An arginine on a target helix sits at the middle of this site, with a serine beside it and a hydrophobic patch nearby. The target is a BetR domain protein from Lactobacillales, and the binder is an antibody Fv. Every structure and outcome here is a computer prediction, untested by experiment.

Target: MDGRLLKAKIVIKGMKIEEFLTKANEYGKLDRSKYYRVLRGEDEFDRSEILTISKTLDLSDNEMLDIFFKQEVS

Starting design: VH: QVQLQESGPGLVKPSQTLSLTCSFSGFSYFSVLGSIGWIRQPSGKGLEWLAHIIGLMPTNYNPSLKSRLTISKDTSKNQVSLKITSVTAADTAVYFCARDDGKNQGYDSWGQGTLVTVSS VL: DIQMTQSTSSLSASVGDRVTITCRASQSVSKYLNWYQQKPGKAVKLLIYWASSLQSGVPSRFSGSGSGTDYTLTISSLQQEDFATYFCQQTYSNVLTFGQGTKLEIK

Predicted complex (target, then binder):
């Protein structure tokens, strides 16, 4: 999961992080504490949370791949 | 266009392993959140979700059955398989596979089901 | 596991009636709630996803509503072909669960 790209997408959509979290929480499954744990690398989003983020930001399939599933070669 | 078809042994003896295959066409289940799941229904009873395999996320199992379940995929054959070990009469049911396209989190296409009977 | 309860196992109704089927979750499922229709000899059909969104090809007499733990499926004017068993399902958790089903029968 690429937290920098996710933050960049929120900004491109014209939102502050708090606006995004408020909308995502109203739209579906996303908890503020979970959001920050995942961005710190301490947790991972589940399928429902990824779907919530994608719907809130109106992400394309390619954007979802780049943010959530594009793996760096180790 | 989207089609799924279950195949299975029909009759299985107690203590054996039940193996089921879902053959599918008309979609790529490797979409970001797309999945194929297995659901069963004993005669006259409700639907019980067993497992799903998701294109880019870990598989999940019904925790009451997890120790006996294995779901796997063969992308070259457009197939998803389910194994249930150590079967008993309680595993007698119609077994369905179903597809979730990953956009709405709903099983929008189902196979017709295959009956499996566990009997001596 | 999130338990899904359909408190009514069977309903009797006549063609033309307005019918409401309820589903309760043991915790909030944040509208990650689907409705399915099952008829003997037919493939199971998705009717409603995300609590209130109508699946393509489903007649507009079907509607869904609810939030949190309490959800309903409504059929505004029952047709002959609507006699079936209806299941709710949550997808909030990675472990999916169905309600027990509500069988809609001819009065």
């Amino acid at each position: 999961m690429d937290g920098r790209l996710l933050k960049a997408k929120i900004v491109i959509k014209g939102m502050k992080i708090e606006e995004f979290l408020t909308k995502a929480n109203e739209y579906g499954k996303l908890d503020r504490s979970k959001y920050y744990r995942v961005l710190r690398g301490e947790d991972e989003f589940d399928r429902s949370e990824i779907l919530t983020i994608s719907k809130t930001l109106d992400l394309s399939d390619n954007e979802m791949l780049d943010i959530f599933f594009k793996q760096e070669v180790s | 266009q989207v089609q799924l078809q279950e195949s299975g042994p029909g009759l299985v003896k107690p203590s054996q392993t039940l193996s089921l295959t879902c053959s599918f066409s008309g979609f790529s289940y490797f979409s970001v959140l797309g999945s194929i799941g297995w659901i069963r229904q004993p005669s006259g009873k409700g639907l019980e979700w067993l497992a799903h395999i998701i294109g880019l996320m870990p598989t999940n199992y019904n925790p009451s059955l997890k120790s006996r379940l294995t779901i796997s995929k063969d992308t070259s054959k457009n197939q998803v398989s389910l194994k249930i070990t150590s079967v008993t009469a309680a595993d007698t049911a119609v077994y369905f596979c179903a597809r979730d396209d990953g956009k709405n989190q709903g099983y929008d296409s189902w196979g017709q089901g295959t009956l499996v009977t566990v009997s001596s | 596991d999130i338990q899904m309860t359909q408190s009514t196992s069977s309903l009797s109704a006549s063609v033309g009636d307005r019918v409401t089927i309820t589903c309760r979750a043991s915790q909030s499922v944040s509208k990650y709630l689907n409705w399915y229709q099952q008829k003997p000899g037919k493939a199971v059909k998705l009717l409603i996803y995300w609590a209130s969104s109508l699946q393509s090809g489903v007649p507009s007499r079907f509607s869904g509503s609810g939030s949190g733990t309490d959800y309903t499926l409504t059929i505004s004017s029952l047709q002959q072909e609507d006699f079936a068993t209806y299941f709710c399902q949550q997808t909030y958790s990675n472990v999916l669960t169905f309600g027990q089903g509500t069988k809609l029968e001819i009065k």

Numbering runs sequentially along each chain rather than by an antibody scheme. At the start, heavy-chain Asp100 pairs with that arginine, target Arg47, and the heavy-chain loops cover target Ile50, Leu51, Met64, Leu65 and Phe69. The light-chain loops meet target Tyr27, Gly28, Lys29, Ser48 and Thr52. Each variant is compared with the parent, the best design so far.

## Variant 1

Heavy-chain Gly102Met with light-chain Trp50Tyr lowers predicted affinity, so the parent stays. In the parent, the glycine grazes target Leu51 and the tryptophan rests against target Tyr27. The variant cannot be placed reliably, leaving no contacts to explain the loss.

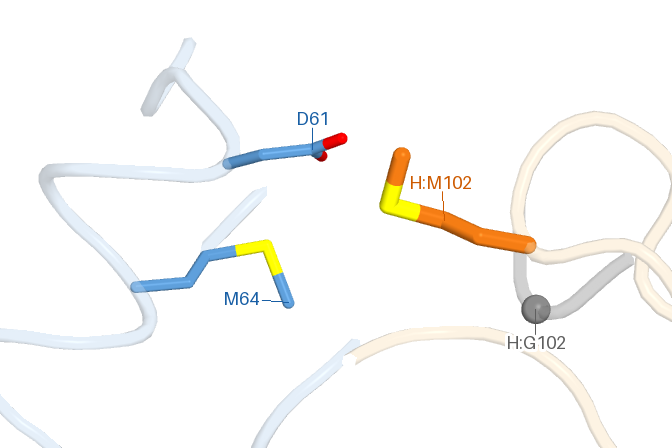
Heavy-chain Gly102Met is overlaid on the parent's pose near target Asp61 and Met64, with the old side chain gray, the new orange and target residues blue. Here and below, any dashes link polar atoms that lie close in one sampled model; some don't hold up in repeat predictions, and the text doesn't count them.

## Variant 2

Light-chain Tyr32Phe/Trp50Tyr makes predicted binding much stronger and becomes the parent. Phe32 keeps the tyrosine's contacts with target Gly28, Lys29 and Ser48 but gives up its hydrogen bonds to Ser48 and Thr52. Light-chain Tyr50 trades packing against target Tyr27 for a hydrogen bond to its backbone. The hydroxyl at light-chain 32 may cost more to bury than its bonds repay, though neither substitution is tested alone.

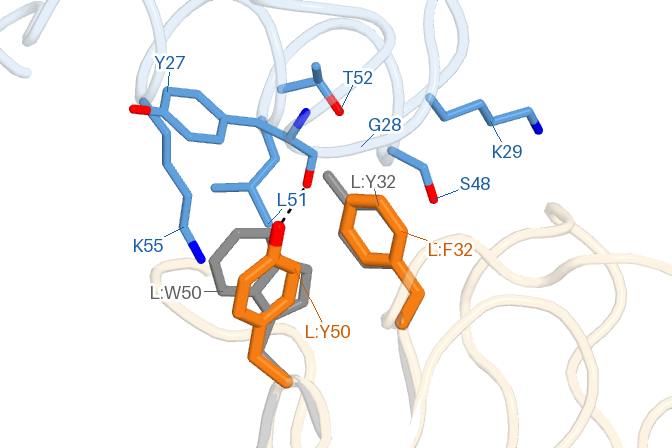
Light-chain Tyr32Phe/Trp50Tyr is shown with target Tyr27, Lys29, Ser48 and Thr52.

## Variant 3

With light-chain Phe32Tyr/Tyr92Trp, predicted affinity is far lower, and neither is kept. The pair restores the hydroxyl and enlarges light-chain 92, whose backbone bonds to target Lys29 and Ser48 in the parent. No dependable pose emerges, so the cause stays open.

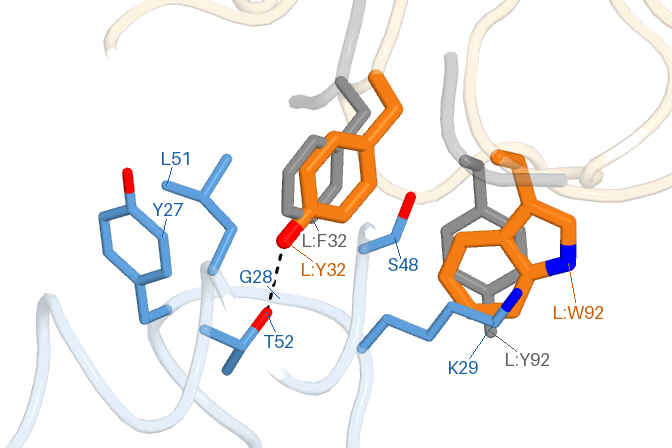
Light-chain Phe32Tyr/Tyr92Trp appears beside target Gly28, Lys29, Ser48 and Thr52.

## Variant 4

Light-chain Ser30Gly/Tyr50Trp raises predicted affinity, and both carry forward. Gly30 loses the serine's contact with target Gly28. The returning tryptophan drops the bond to the target Tyr27 backbone and lies across Tyr27, Leu51 and Lys55. Its broader ring may cover this surface better, or the glycine may let the loop settle differently.

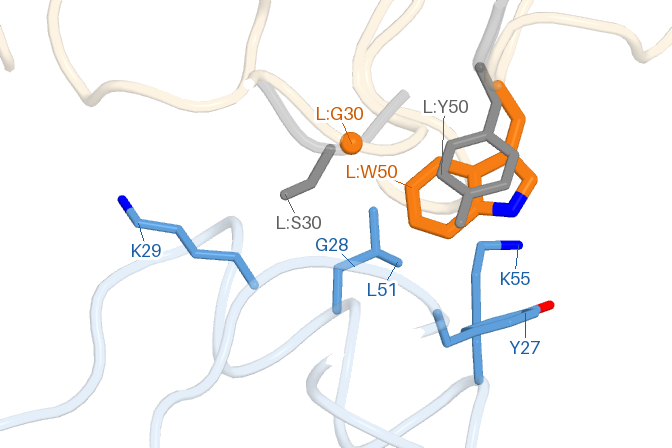
Light-chain Ser30Gly/Tyr50Trp is drawn with target Tyr27, Gly28, Leu51 and Lys55.

## Variant 5

Heavy-chain Val32Pro/Gly102Gln leaves predicted binding about the same, and the parent stands. Proline covers target Met64, Leu65 and Phe69 as valine does, while glutamine only brushes the target. Elsewhere, heavy-chain Ile54 and Gln105 lose their packing against target Arg47, and heavy-chain Lys103 loses its backbone bond to target Lys55.

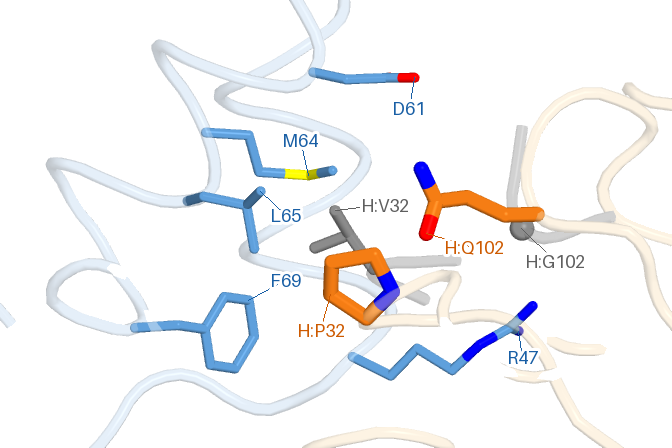
Heavy-chain Val32Pro/Gly102Gln is shown with target Arg47, Met64, Leu65 and Phe69.

## Variant 6

Heavy-chain Met57His with light-chain Asn94Glu weakens predicted binding and is dropped. Histidine gains a hydrogen bond to the target Phe45 backbone but loses methionine's hydrophobic reach to Ile50 and Phe69. Where asparagine only skims target Asp46, glutamate brings a like charge close. Either change could account for the decline.

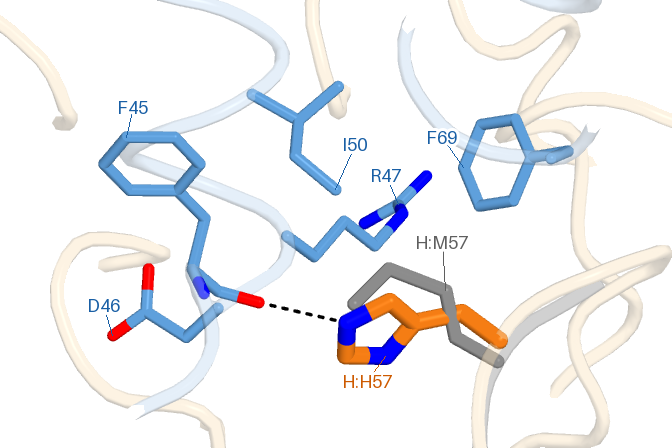
Heavy-chain Met57His appears among target Phe45, Asp46, Arg47, Ile50 and Phe69.

## Variant 7

Combining heavy-chain Lys103Tyr with light-chain Phe32Tyr gives much lower predicted affinity, so the parent remains. Heavy-chain 103 exchanges its backbone bond to target Lys55 for a bond to Asp61 and contact with Met64. Light-chain Tyr32 again bonds to target Ser48 and Thr52, while heavy-chain Gln105 loses its hold on target Arg47 and Ser48. The new hydrogen bonds apparently fail to repay what is disturbed.

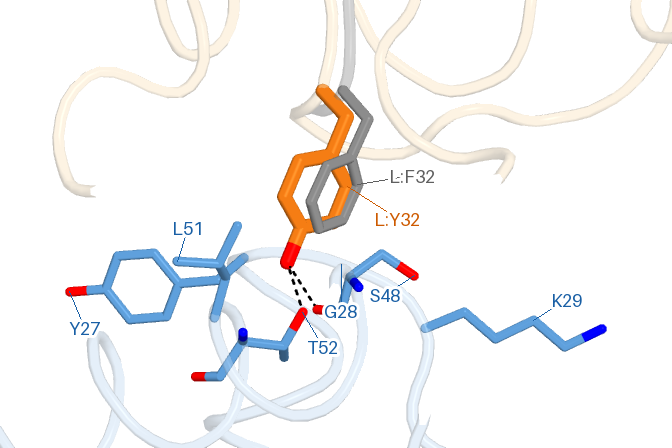
Light-chain Phe32Tyr is drawn with target Gly28, Lys29, Ser48 and Thr52.

## Variant 8

Heavy-chain Gln105Leu with light-chain Phe32Met has little effect on predicted affinity and is not adopted. Leucine stays against target Arg47 and Leu51 without glutamine's bond to Ser48. Methionine touches target Ser48 but not Gly28 or Lys29. Both positions seem to tolerate a nonpolar, nonaromatic side chain.

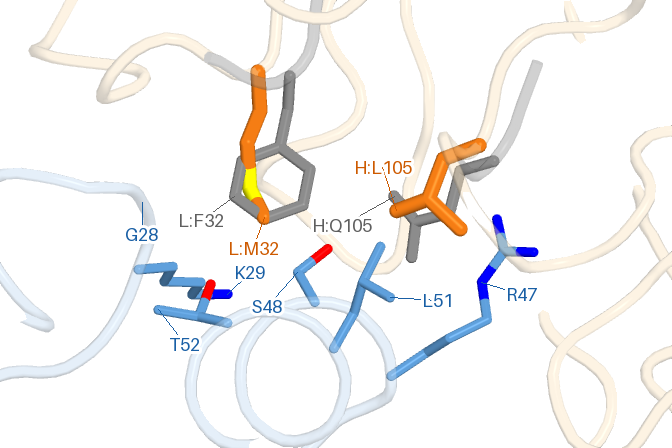
Heavy-chain Gln105Leu and light-chain Phe32Met are shown with target Arg47, Ser48 and Leu51.

## Variant 9

After heavy-chain Val32Pro/Leu56Arg, predicted binding is essentially unchanged, and the parent is retained. Proline again matches valine's contacts, and arginine leans on target Phe69 as leucine does. Its long aliphatic stem probably supplies a similar surface.

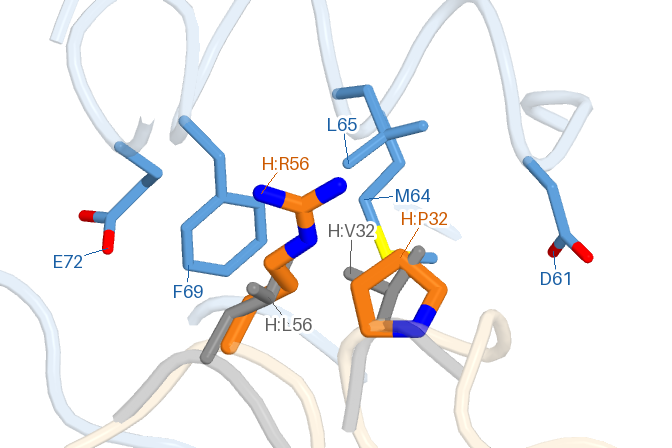
Heavy-chain Val32Pro/Leu56Arg appears with target Met64, Leu65, Phe69 and Glu72.

## Variant 10

Heavy-chain Val32Pro with light-chain Tyr92Phe brings higher predicted affinity and becomes the parent. Proline keeps target Leu65 and Phe69 but leaves Met64, while phenylalanine preserves tyrosine's contacts with target Lys29 and Ser48. Nearby, light-chain Lys31 gains packing and a backbone-to-backbone bond with target Tyr27, and light-chain Phe32 shifts from target Gly28 to Tyr27. The earlier proline variants are neutral, which hints that removing the hydroxyl helps, without isolating it.

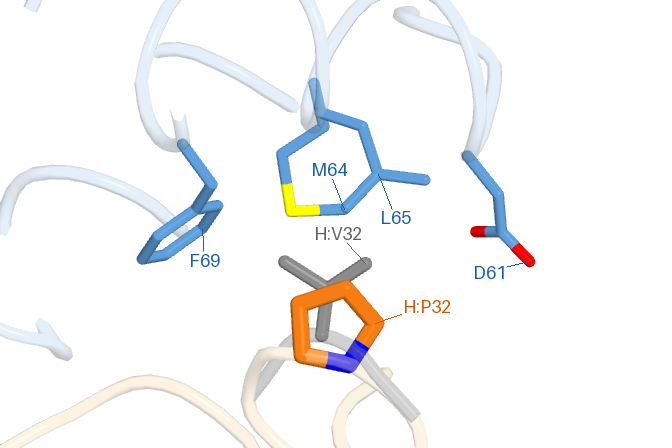
Heavy-chain Val32Pro is drawn beside target Asp61, Met64, Leu65 and Phe69.

## Variant 11

Heavy-chain Ser35Asp/Met57Asp sharply weakens predicted binding and is discarded. In the parent, the serine hardly reaches target Arg47, while the methionine spans Asp46, Arg47, Ile50 and Phe69. The variant has no trustworthy pose, but a carboxylate would plausibly suit neither that acidic neighbour nor the hydrophobic patch.

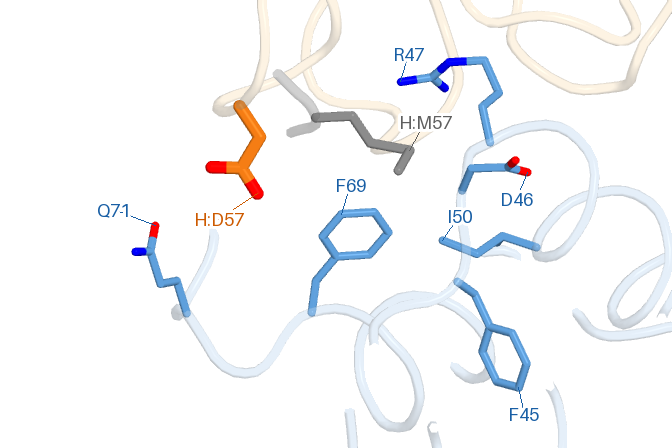
Heavy-chain Met57Asp is shown with target Asp46, Arg47, Ile50 and Phe69.

## Variant 12

For heavy-chain Leu33Tyr with light-chain Phe92Asp, predicted affinity is far lower, and the parent holds. Tyrosine reaches target Asp61 but forfeits leucine's packing against Arg47, Ile50 and Phe69. Aspartate forms a salt bridge with target Lys29 in place of packing, and light-chain Lys31 loses its bond to target Tyr27. Polar gains seem a poor exchange for hydrophobic fit here.

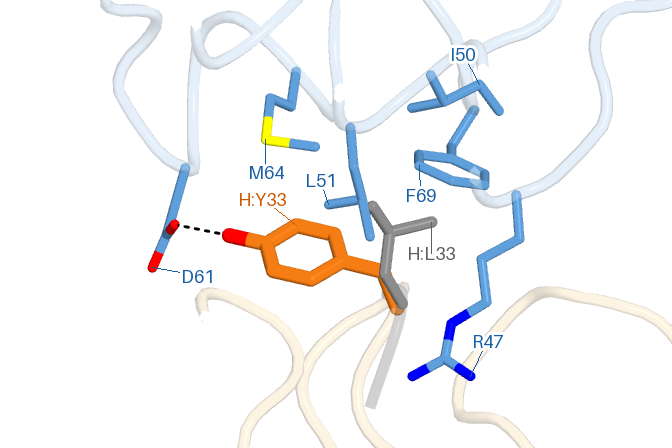
Heavy-chain Leu33Tyr appears among target Arg47, Ile50, Leu51, Asp61, Met64 and Phe69.

## Variant 13

Light-chain Lys31Asp/Thr91Ile yields weaker predicted binding and is set aside. Both positions keep their backbone bonds, to target Tyr27 and Ser48 respectively, while light-chain Phe32 moves from target Tyr27 to Gly28 and Leu51. These contacts do not clearly explain the loss, although an aspartate near target Glu26 could be unfavourable.

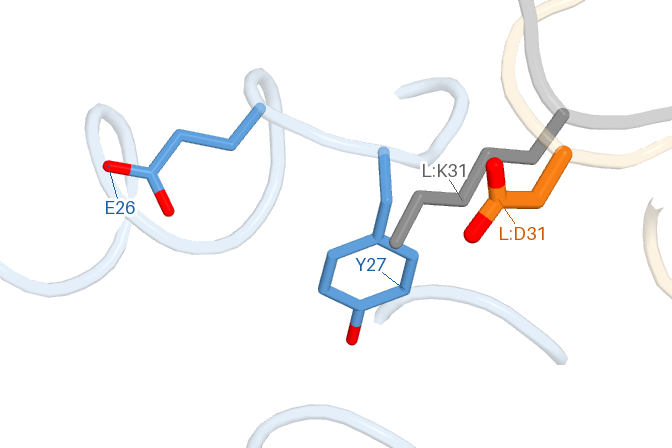
Light-chain Lys31Asp is drawn with target Glu26 and Tyr27.

## Variant 14

Pairing heavy-chain Ile54Thr with light-chain Phe92Val lowers predicted affinity, so neither carries forward. Threonine loses isoleucine's contact with target Arg47. Valine still touches target Lys29 but lacks the backbone bond to it, and the bond between light-chain Lys31 and target Tyr27 also disappears. The smaller side chains may leave the interface less well supported.

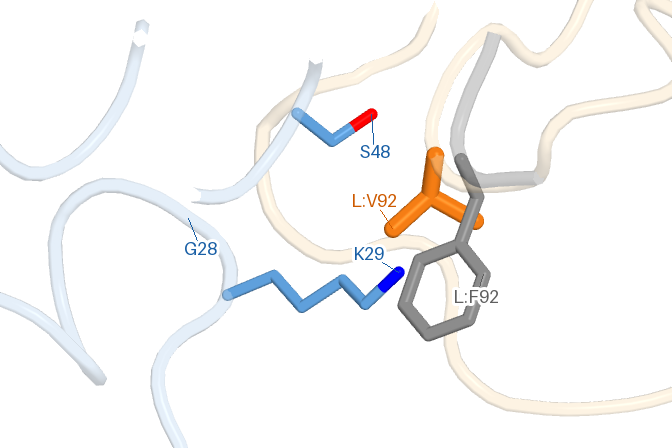
Light-chain Phe92Val is shown beside target Gly28, Lys29 and Ser48.

## Variant 15

Heavy-chain Gly102Phe with light-chain Phe32Tyr is predicted to bind more weakly, leaving the parent in place. Phenylalanine settles against target Leu51, which glycine only grazes. Tyrosine keeps target Tyr27 and Ser48, adding contact with Lys29 and a bond to Thr52. Added contacts do not explain a decline, but the result fits a cost for burying this hydroxyl.

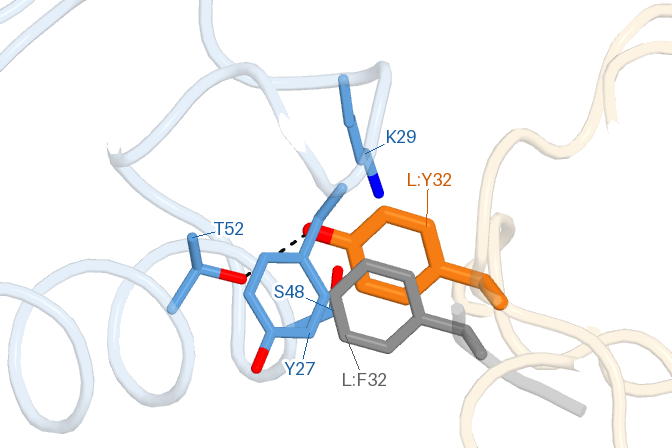
Light-chain Phe32Tyr appears with target Tyr27, Lys29, Ser48 and Thr52.

## Variant 16

With heavy-chain Asp108Ser and light-chain Lys31Asn, predicted affinity stays level, and the parent is kept. Heavy-chain 108 makes no lasting target contact in either form. Asparagine loses lysine's packing against target Tyr27 but still bonds to its backbone, which may be enough.

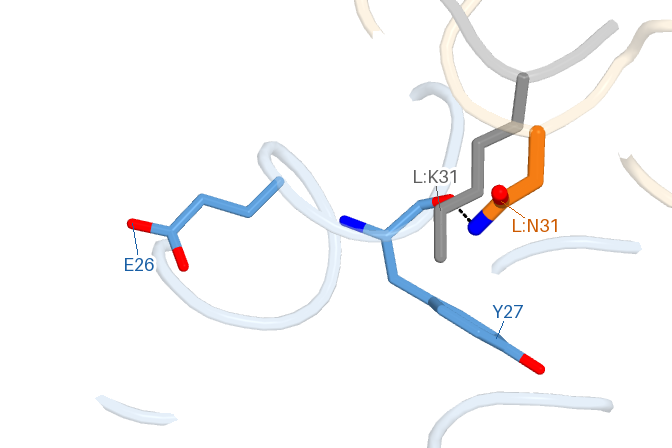
Light-chain Lys31Asn is drawn beside target Glu26 and Tyr27.

## Variant 17

Heavy-chain Ile54Trp/Asp100Trp makes predicted binding much weaker and is not retained. Trp54 still lies against target Arg47, but Trp100 replaces the salt bridge with a glancing contact. Heavy-chain Leu33 also loses target Arg47 and Ile50. New bonds to the arginine from heavy-chain Gln105 and light-chain Thr91 seem unable to offset the lost charge pairing or the added bulk.

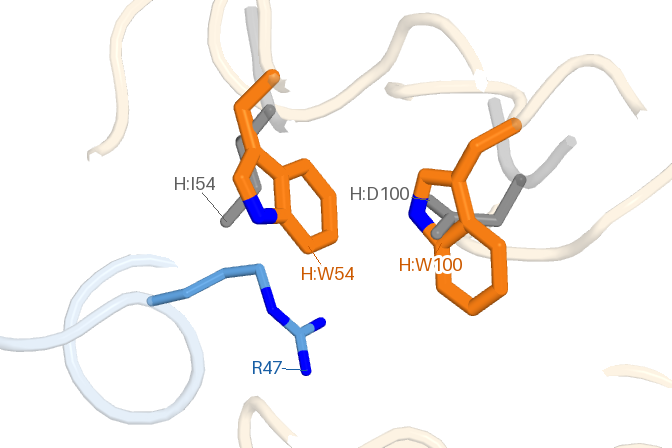
Heavy-chain Ile54Trp/Asp100Trp is shown with target Arg47.

## What the predictions favor

The best design overall is variant 10, with much higher predicted affinity than the start and a confidently modelled interface. It carries heavy-chain Val32Pro and light-chain Ser30Gly/Tyr32Phe/Tyr92Phe.

Final design: VH: QVQLQESGPGLVKPSQTLSLTCSFSGFSYFSPLGSIGWIRQPSGKGLEWLAHIIGLMPTNYNPSLKSRLTISKDTSKNQVSLKITSVTAADTAVYFCARDDGKNQGYDSWGQGTLVTVSS VL: DIQMTQSTSSLSASVGDRVTITCRASQSVGKFLNWYQQKPGKAVKLLIYWASSLQSGVPSRFSGSGSGTDYTLTISSLQQEDFATYFCQQTFSNVLTFGQGTKLEIK

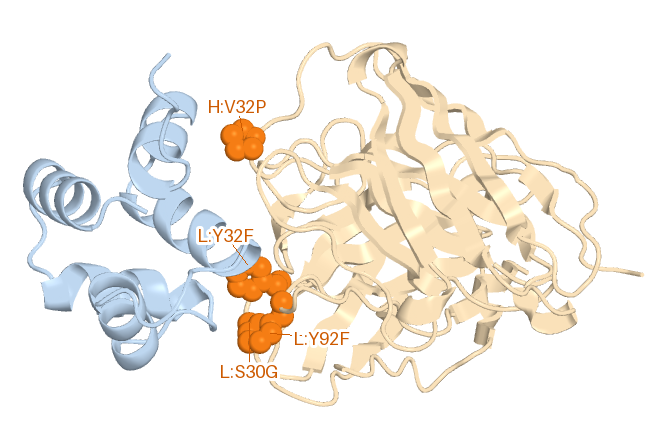
The final complex shows the target in pale blue and the binder in pale orange, with side chains that differ from the start as orange spheres.

Because the substitutions come in pairs, preferences at single positions are inferences. Around target Arg47, the predictions favor an acidic partner at heavy-chain 100 and isoleucine at heavy-chain 54. Over target Ile50 and Phe69, they favor nonpolar side chains such as heavy-chain Leu33 and Met57. There is more latitude at heavy-chain 32 (valine or proline), 56 (leucine or arginine) and 105 (glutamine or leucine).

On the light-chain side, the favored arrangement uses backbone hydrogen bonds from positions 31, 91 and 92 to target Tyr27, Ser48 and Lys29. It places phenylalanine at light-chain 92, tryptophan at 50 together with glycine at 30, and a hydrophobic residue without a hydroxyl at 32.

The predictions disfavor tyrosine at light-chain 32, small or acidic residues at light-chain 92, acidic side chains near target Asp46, polar replacements over the hydrophobic patch, and bulky rings in place of the partners of target Arg47.